The binder covers a largely helical surface on a response regulator from Calditrichota, where exposed hydrophobic side chains lie among charged residues and short stretches of loop.

Target sequence: MSKVNMAKILIIDDVEVARNTMKRMLERKGHTILEAENGKKGIKIVEQEDLNLVITDIIMPDMEGIETIRKLVKMKPGLPIIAVTASTDSPYLQMALKFGAVCGLFKPFKQAELLNVVEKALNHK

Starting minibinder, 63 residues long: DDDENQLVVTLDAKRPEDRRMFKRLIKVMRDDKDNNVTVIVEFGGKVYKLYRKNGKFYVKQIQ

A model of the two together, with the target as the first chain:
């Protein structure tokens, strides 16, 4: 009777601690996690792997988040993308959504918040 | 004349990440020829309209 949605999820974030935190939260729910430290490496993984979801930070040192979202949408139109940002009063999440992210998440977040947006992204598409 | 696919944002020219984001936004919009989003950006005390018309990309200061 158990329906285990073992999604294959890519996390793109240049901060190792943040990636590890999300990875642990999602792995406990049975997901397989791939990691990239920047958008360029994330795009290469999307080219090579069949993924169910991408979670990407919007603000990275070279500002690749919005560009990454746009490239991923063009490469894999049905692949849901969650945008993550540390700024609660920032236009960056609005920009990410306009350019193709399906959901947003503000740092810091609790595990329940991450799991909720992941469930929404996996099921909304 | 109004584009329903419009985003209005404020970027703070004193913040390095916002300056980088403005440049990246322009690059992303210029490079994506299928993109019909119009962005109105307040930046450095000025207002810019970033848009595509007839296949060409424009950055126009409107205030």
């Amino acid at each position: 009777m158990s329906k285990v949605n073992m999604a294959k999820i890519l996390i793109i974030d240049d901060v190792e601690v943040a990636r590890n935190t999300m990875k642990r939260m999602l792995e406990r729910k049975g997901h397989t996690i791939l990691e990239a430290e920047n958008g360029k490496k994330g795009i290469k993984i999307v080219e090579q792997e069949d993924l169910n979801l991408v979670i990407t930070d919007i603000i990275m040192p070279d500002m690749e988040g919005i560009e990454t979202i746009r490239k991923l949408v063009k490469m894999k139109p049905g692949l849901p993308i969650i945008a993550v940002t540390a700024s609660t009063d920032s236009p960056y999440l609005q920009m990410a959504l306009k350019f193709g992210a399906v959901c947003g998440l503000f740092k810091p977040f609790k595990q329940a918040e991450l799991l909720n947006v992941v469930e929404k992204a996996l099921n909304h598409k | 004349d109004d584009d329903e696919n419009q985003l209005v944002v404020t970027l703070d020219a004193k913040r390095p990440e916002d300056r980088r984001m403005f440049k990246r936004l322009i690059k992303v919009m210029r490079d994506d020829k299928d993109n019909n989003v119009t962005v109105i950006v307040e930046f450095g005390g000025k207002v810019y309209k970033l848009y595509r018309k007839n296949g060409k990309f424009y950055v126009k200061q409107i205030q």

Every structure and binding outcome here comes from a prediction, and none has been measured. Each mutant is compared with the parent sequence, meaning the best design so far, and all swaps are in the binder.

Would you expect R24I to help this binder engage the target? Yes, it is predicted to help. In the binder's first helix, R24 forms a salt bridge with target E67, hydrogen-bonds to the backbone of target D62 and rests against target M63. Isoleucine trades these for packing against target E64, so a compact side chain may suit this spot, although the contacts alone do not explain the gain. R24I is carried forward.

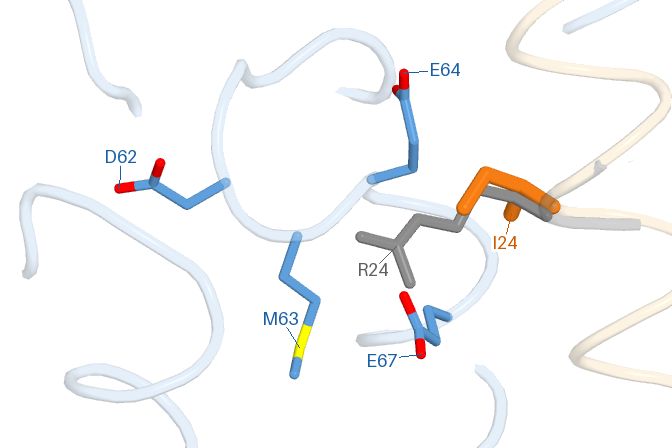
R24I is shown with the old side chain in gray, the new one in orange, and target D62, M63, E64 and E67 in blue. Only one of the repeated predictions is pictured each time, with dashes for its possible hydrogen bonds; the discussion ignores those that don't recur across predictions.

Does the N5E/E17V/M29F mutant retain less predicted affinity than the parent sequence? Yes, it is computed to retain far less. Binder loop residue E5 forms a salt bridge with target K98, and V17 in the helix adds target I59. However, F29 loses methionine's contact with target F99, and binder D31 approaches the like-charged target E67. Either could contribute, but no swap is isolated.

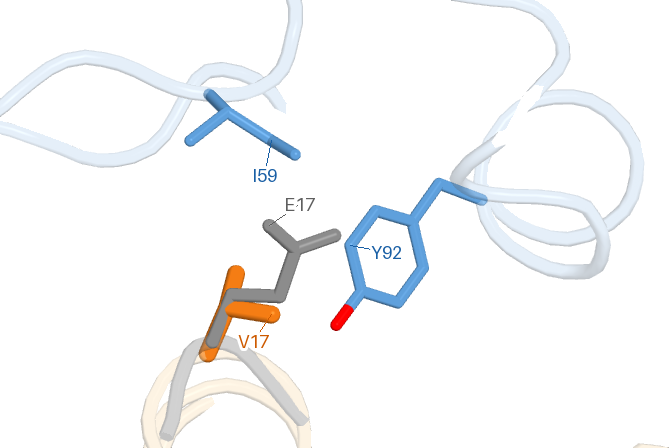
E17V is shown beside target I59 and Y92.

Is modelled binding enhanced by the N5D/M21F mutant? No, it is greatly diminished in the prediction. D5 loses the hydrogen bond to target K98. In the binder's helix, F21 keeps methionine's partners and adds target M63, while binder R20 and I24 lose target E64, perhaps because the ring shifts the helix.

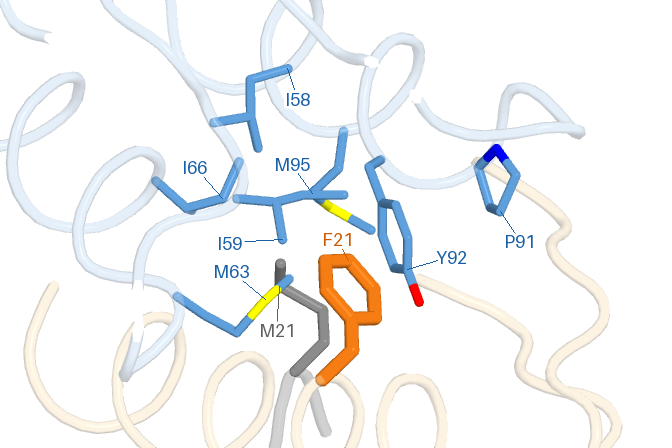
M21F is shown among target residues including M63, I66, Y92 and M95.

Would you expect N5W/Q6W to help the binder engage? No, it is predicted to hinder engagement severely. In the parent sequence, both positions sit near target K98, where the binder's first strand begins. Two tryptophans may be too bulky there, but the mutant has no reliable placement from which to judge.

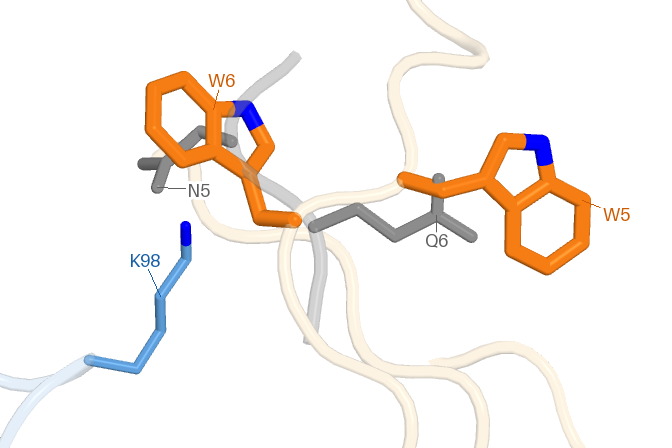
N5W/Q6W is laid onto the parent's pose beside target K98.

Does the Q6R/L11Y/D34N mutant hold less computed affinity than the parent sequence? Yes, it is predicted to hold much less. Of the replaced binder residues, only L11 in the first strand has a firm contact, with target P91. Tyrosine might crowd that site, though the mutant's position is too uncertain to establish a cause.

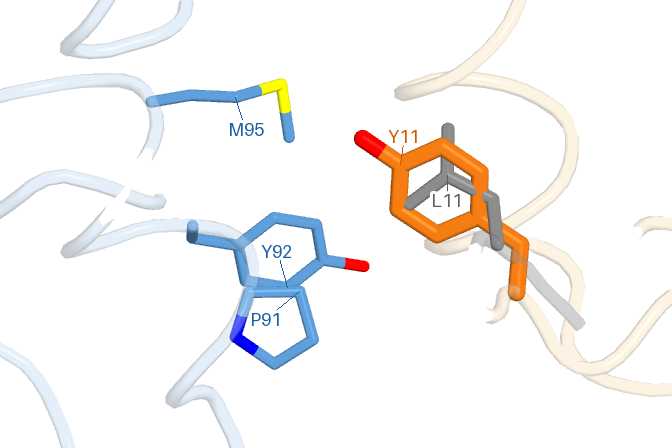
L11Y is shown with target P91, Y92 and M95.

Is predicted binding enhanced by V8T/D34E? No, it comes out essentially unaltered. Binder V8, in the first strand, only grazes target Q94, and neither T8 nor either acid at loop position 34 makes a lasting contact. Binder N5 loses its hydrogen bond to target K98, which suggests that bond is dispensable. The parent sequence stays.

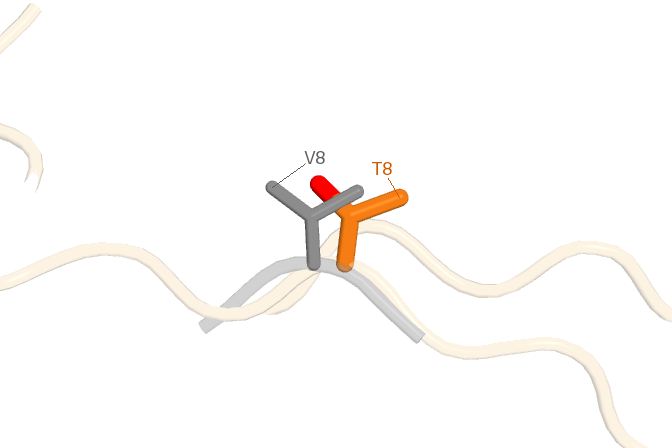
V8T is shown with no target residue close enough to draw.

Would you expect Q6R alone to help engagement? No, predicted engagement seems unaffected, and the swap is not kept. Glutamine and arginine both merely brush target K98 from the first strand. The earlier Q6R/L11Y/D34N setback therefore probably involves one or both of the other swaps.

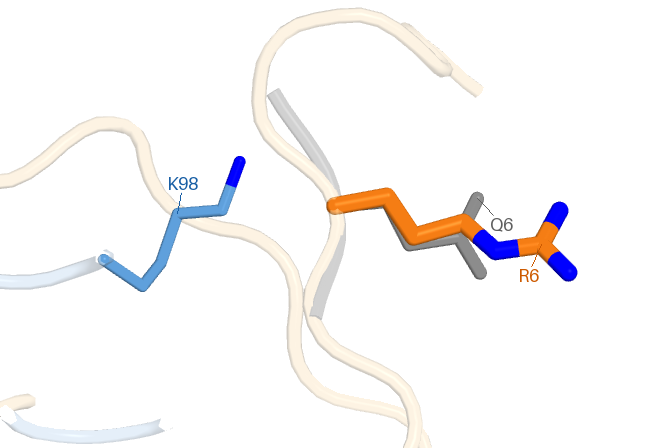
Q6R is shown next to target K98.

Does the R15H/V28L mutant retain less modelled affinity than the parent sequence? No, it is predicted to retain about the same. In a binder loop, H15 gives up only a glancing contact with target S90. In the helix, L28 keeps target R70 and exchanges target E67 for F99, apparently an even trade. Neither swap is kept.

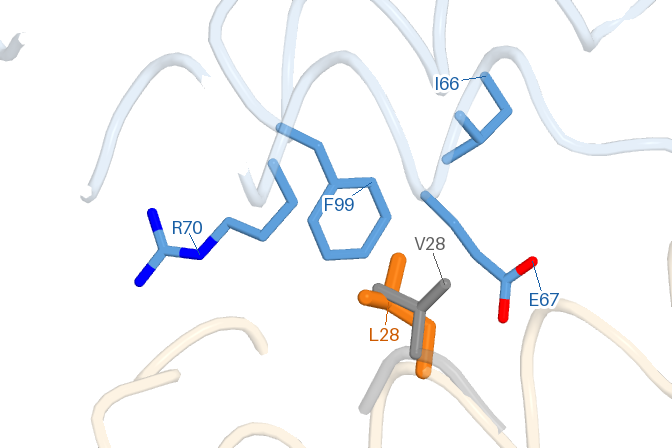
V28L is shown with target I66, E67, R70 and F99.

Is computed binding enhanced by the E17L/M21F/N35L mutant? No, the prediction is essentially unaltered. Binder L17 reaches target I59, F21 adds target M63, and loop residue L35 lies against target R70 and F99. These gains may be offset by losses, as position 17 leaves target Y92 and binder R20 and I24 leave target E64. The parent sequence stands.

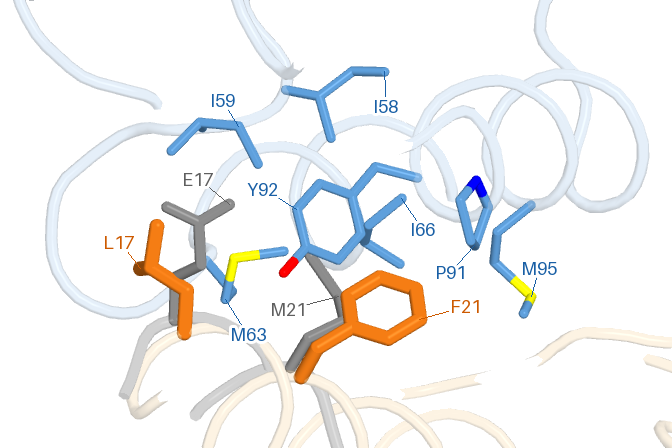
M21F and E17L are shown with target residues including I59, M63, I66, Y92 and M95.

Would you expect I24Q/L25Y to help the binder engage? No, it is expected to hinder engagement greatly. In the parent's helix, I24 touches target E64 and L25 nestles against target M95 and F99. A larger, more polar tyrosine may fit that hydrophobic patch poorly, but the swaps are not separated and no dependable bound arrangement emerges.

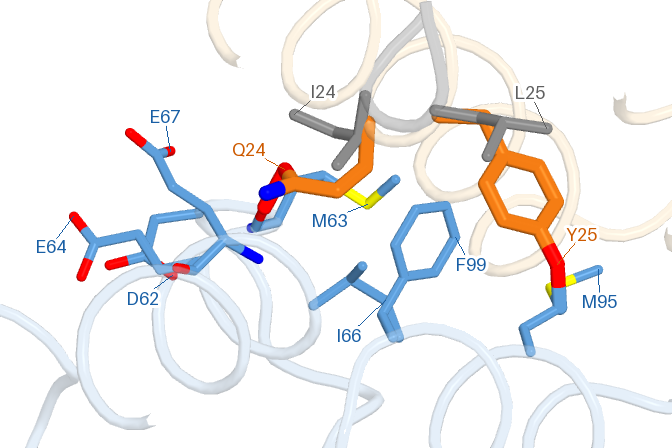
I24Q/L25Y is shown with target residues including E64, M95 and F99.

Does the L25F mutant retain less predicted affinity than the parent sequence? Yes, it is modelled to retain far less. Phenylalanine keeps target M95 but loses target F99, and the hydrogen bond to target K98 passes from binder N5 to E4. Since this lone swap preserves hydrophobic character, shape appears to matter at binder position 25.

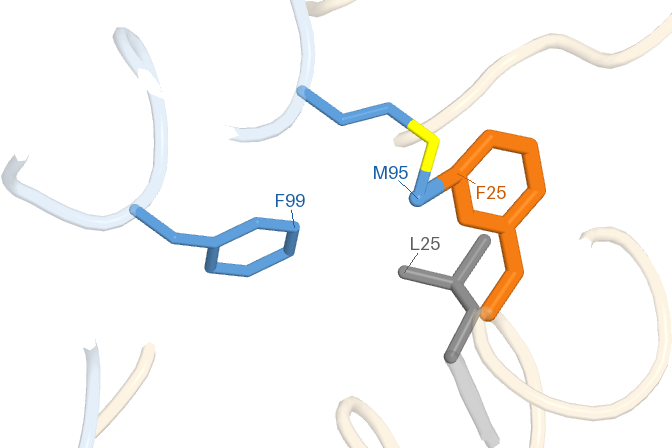
L25F is shown beside target M95 and F99.

Is modelled binding enhanced by M21I/L25A? No, it is predicted to fall sharply. In the binder's helix, I21 keeps methionine's partners, target I66, Y92 and M95, whereas A25 no longer reaches target F99. That loss echoes L25F and is a plausible cause, although branching at position 21 could also cost something.

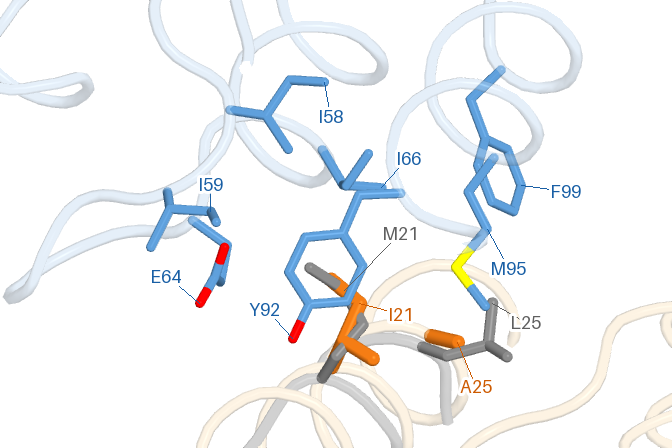
M21I/L25A is shown with target residues including I66, Y92, M95 and F99.

Would you expect E17L/N35I to help engagement? Yes, the prediction is that it helps. Binder L17 adds target I59 and M63 while preserving the packing and backbone hydrogen bond with target Y92. Loop residue I35 settles against target R70 and F99, where asparagine only skims the latter, and binder D34 gains a salt bridge to target K74. Wider hydrophobic coverage probably explains the gain, though neither swap can claim it alone. Both are carried forward.

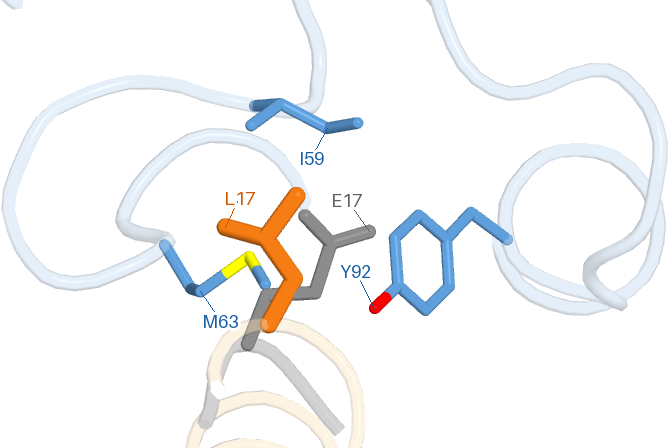
E17L is shown with target I59, M63 and Y92.

Does the I24R/D31E/I35N mutant retain less computed affinity than the parent sequence? Yes, it is predicted to retain less. Binder R24 recovers its original contacts, but E31 in the same helix puts a negative charge near target E67. N35 loses target R70, and binder D34 loses target K74. Charge repulsion and the reversal of two retained swaps may all contribute.

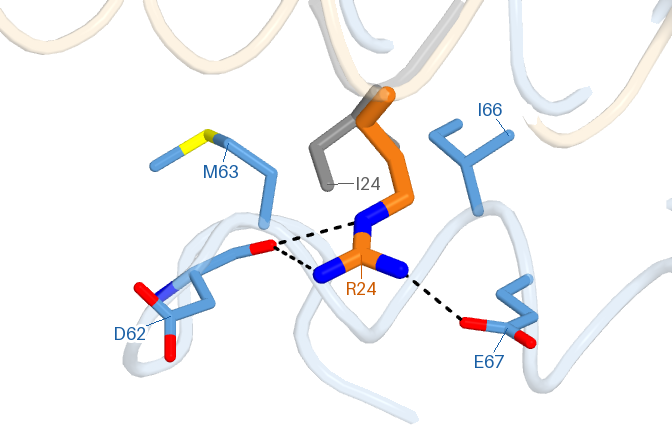
I24R is shown with target D62, M63, I66 and E67.

Is predicted binding enhanced by the Q6R/V9I/K60E mutant? Yes, it is enhanced in the model. In the binder's first strand, the slightly larger I9 adds target Q94 to valine's partners, target P91 and M95, while R6 makes a backbone hydrogen bond with target K98. Binder E60, in the fourth strand, has no lasting target contact. A better-seated first strand is a plausible explanation, and all three swaps are carried forward together.

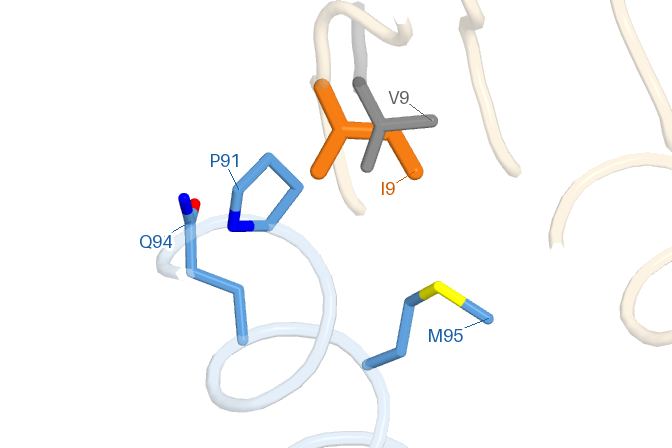
V9I is shown beside target P91, Q94 and M95.

Would you expect M21F/V28I/I35L to help the binder engage? No, it is predicted to hinder engagement. Binder F21 adds target M63, I28 presses against target I66, E67 and F99, and L35 keeps isoleucine's partners. Yet binder I9 loses target Q94 and M95, and R6 loses its bond to target K98. Extra bulk on the helix may lift the strand away.

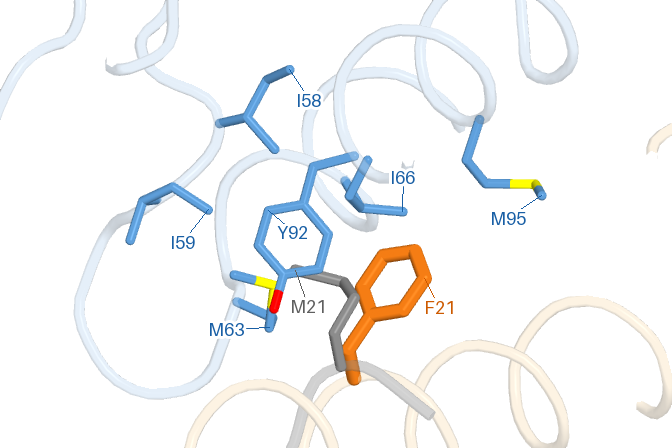
M21F is shown with target residues including M63, I66, Y92 and M95.

Does the D18E/D34E mutant hold less modelled affinity than the parent sequence? Yes, it is expected to hold far less. In the binder's helix, D18 hydrogen-bonds to and packs against target Y92, which E18 scarcely touches. E34 loses the salt bridge to target K74, and the first strand also sheds contacts. The earlier tolerance of D34E points toward the extra length at position 18, but that parent lacks the K74 bridge, so both swaps may matter here.

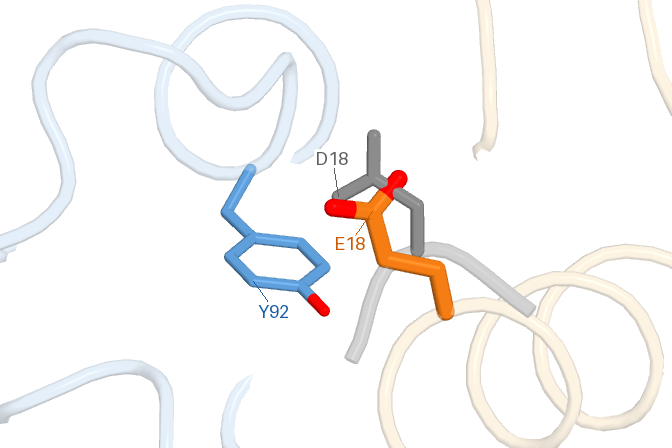
D18E is shown next to target Y92.

Is computed binding enhanced by R15M/I24F/D34Q? No, it is predicted to be greatly diminished. The swaps remove the charges that binder loop residues R15 and D34 pair with target D89 and K74, and put a ring at position 24, which by now has no steady contact. Lost salt bridges or crowding could be responsible, but the mutant cannot be placed with confidence.

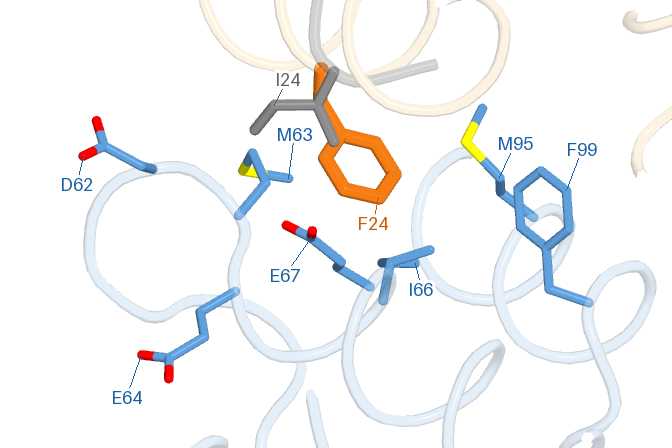
I24F is shown with target residues including M63, E64, I66 and E67.

The best design overall is Q6R/V9I/E17L/R24I/N35I/K60E. Its interface is confidently modelled, and it is predicted to bind far better than the starting design.

Final sequence: DDDENRLVITLDAKRPLDRRMFKILIKVMRDDKDINVTVIVEFGGKVYKLYRKNGKFYVEQIQ

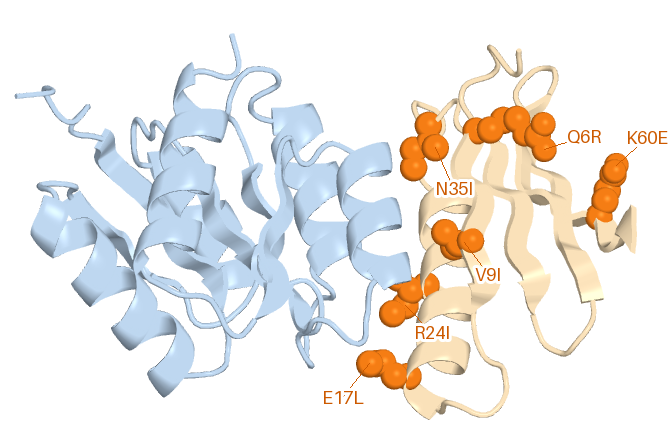
The whole final complex is shown with the target in pale blue, the binder in pale orange, and side chains that differ from the start as orange spheres.

The predictions favor a binder that covers the target's hydrophobic patch around I66, Y92, M95 and F99 with medium-sized, nonaromatic side chains. The binder's helix supplies L17, M21, L25 and M29, its first strand supplies L7, I9 and L11, and a loop adds I35 and V37. Leucine at position 25 has particularly direct support, and isoleucine is preferred to arginine at 24 despite making little contact in the end.

Around this core, the favored design has a short hydrogen-bonding aspartate at binder position 18 for target Y92. It also carries complementary charges: binder R15 for target D89, K27 for target E67, D32 for target R70 and K74, and D34 for target K74.

The predictions argue against a ring at binder position 25. With less certainty, because the swaps come in groups, they also discourage shrinking that residue, lengthening D18, removing the loop salt bridges or bringing an acid close to target E67. No mutant that introduces an aromatic side chain improves predicted binding, so close fit appears to count for more than bulk on this surface.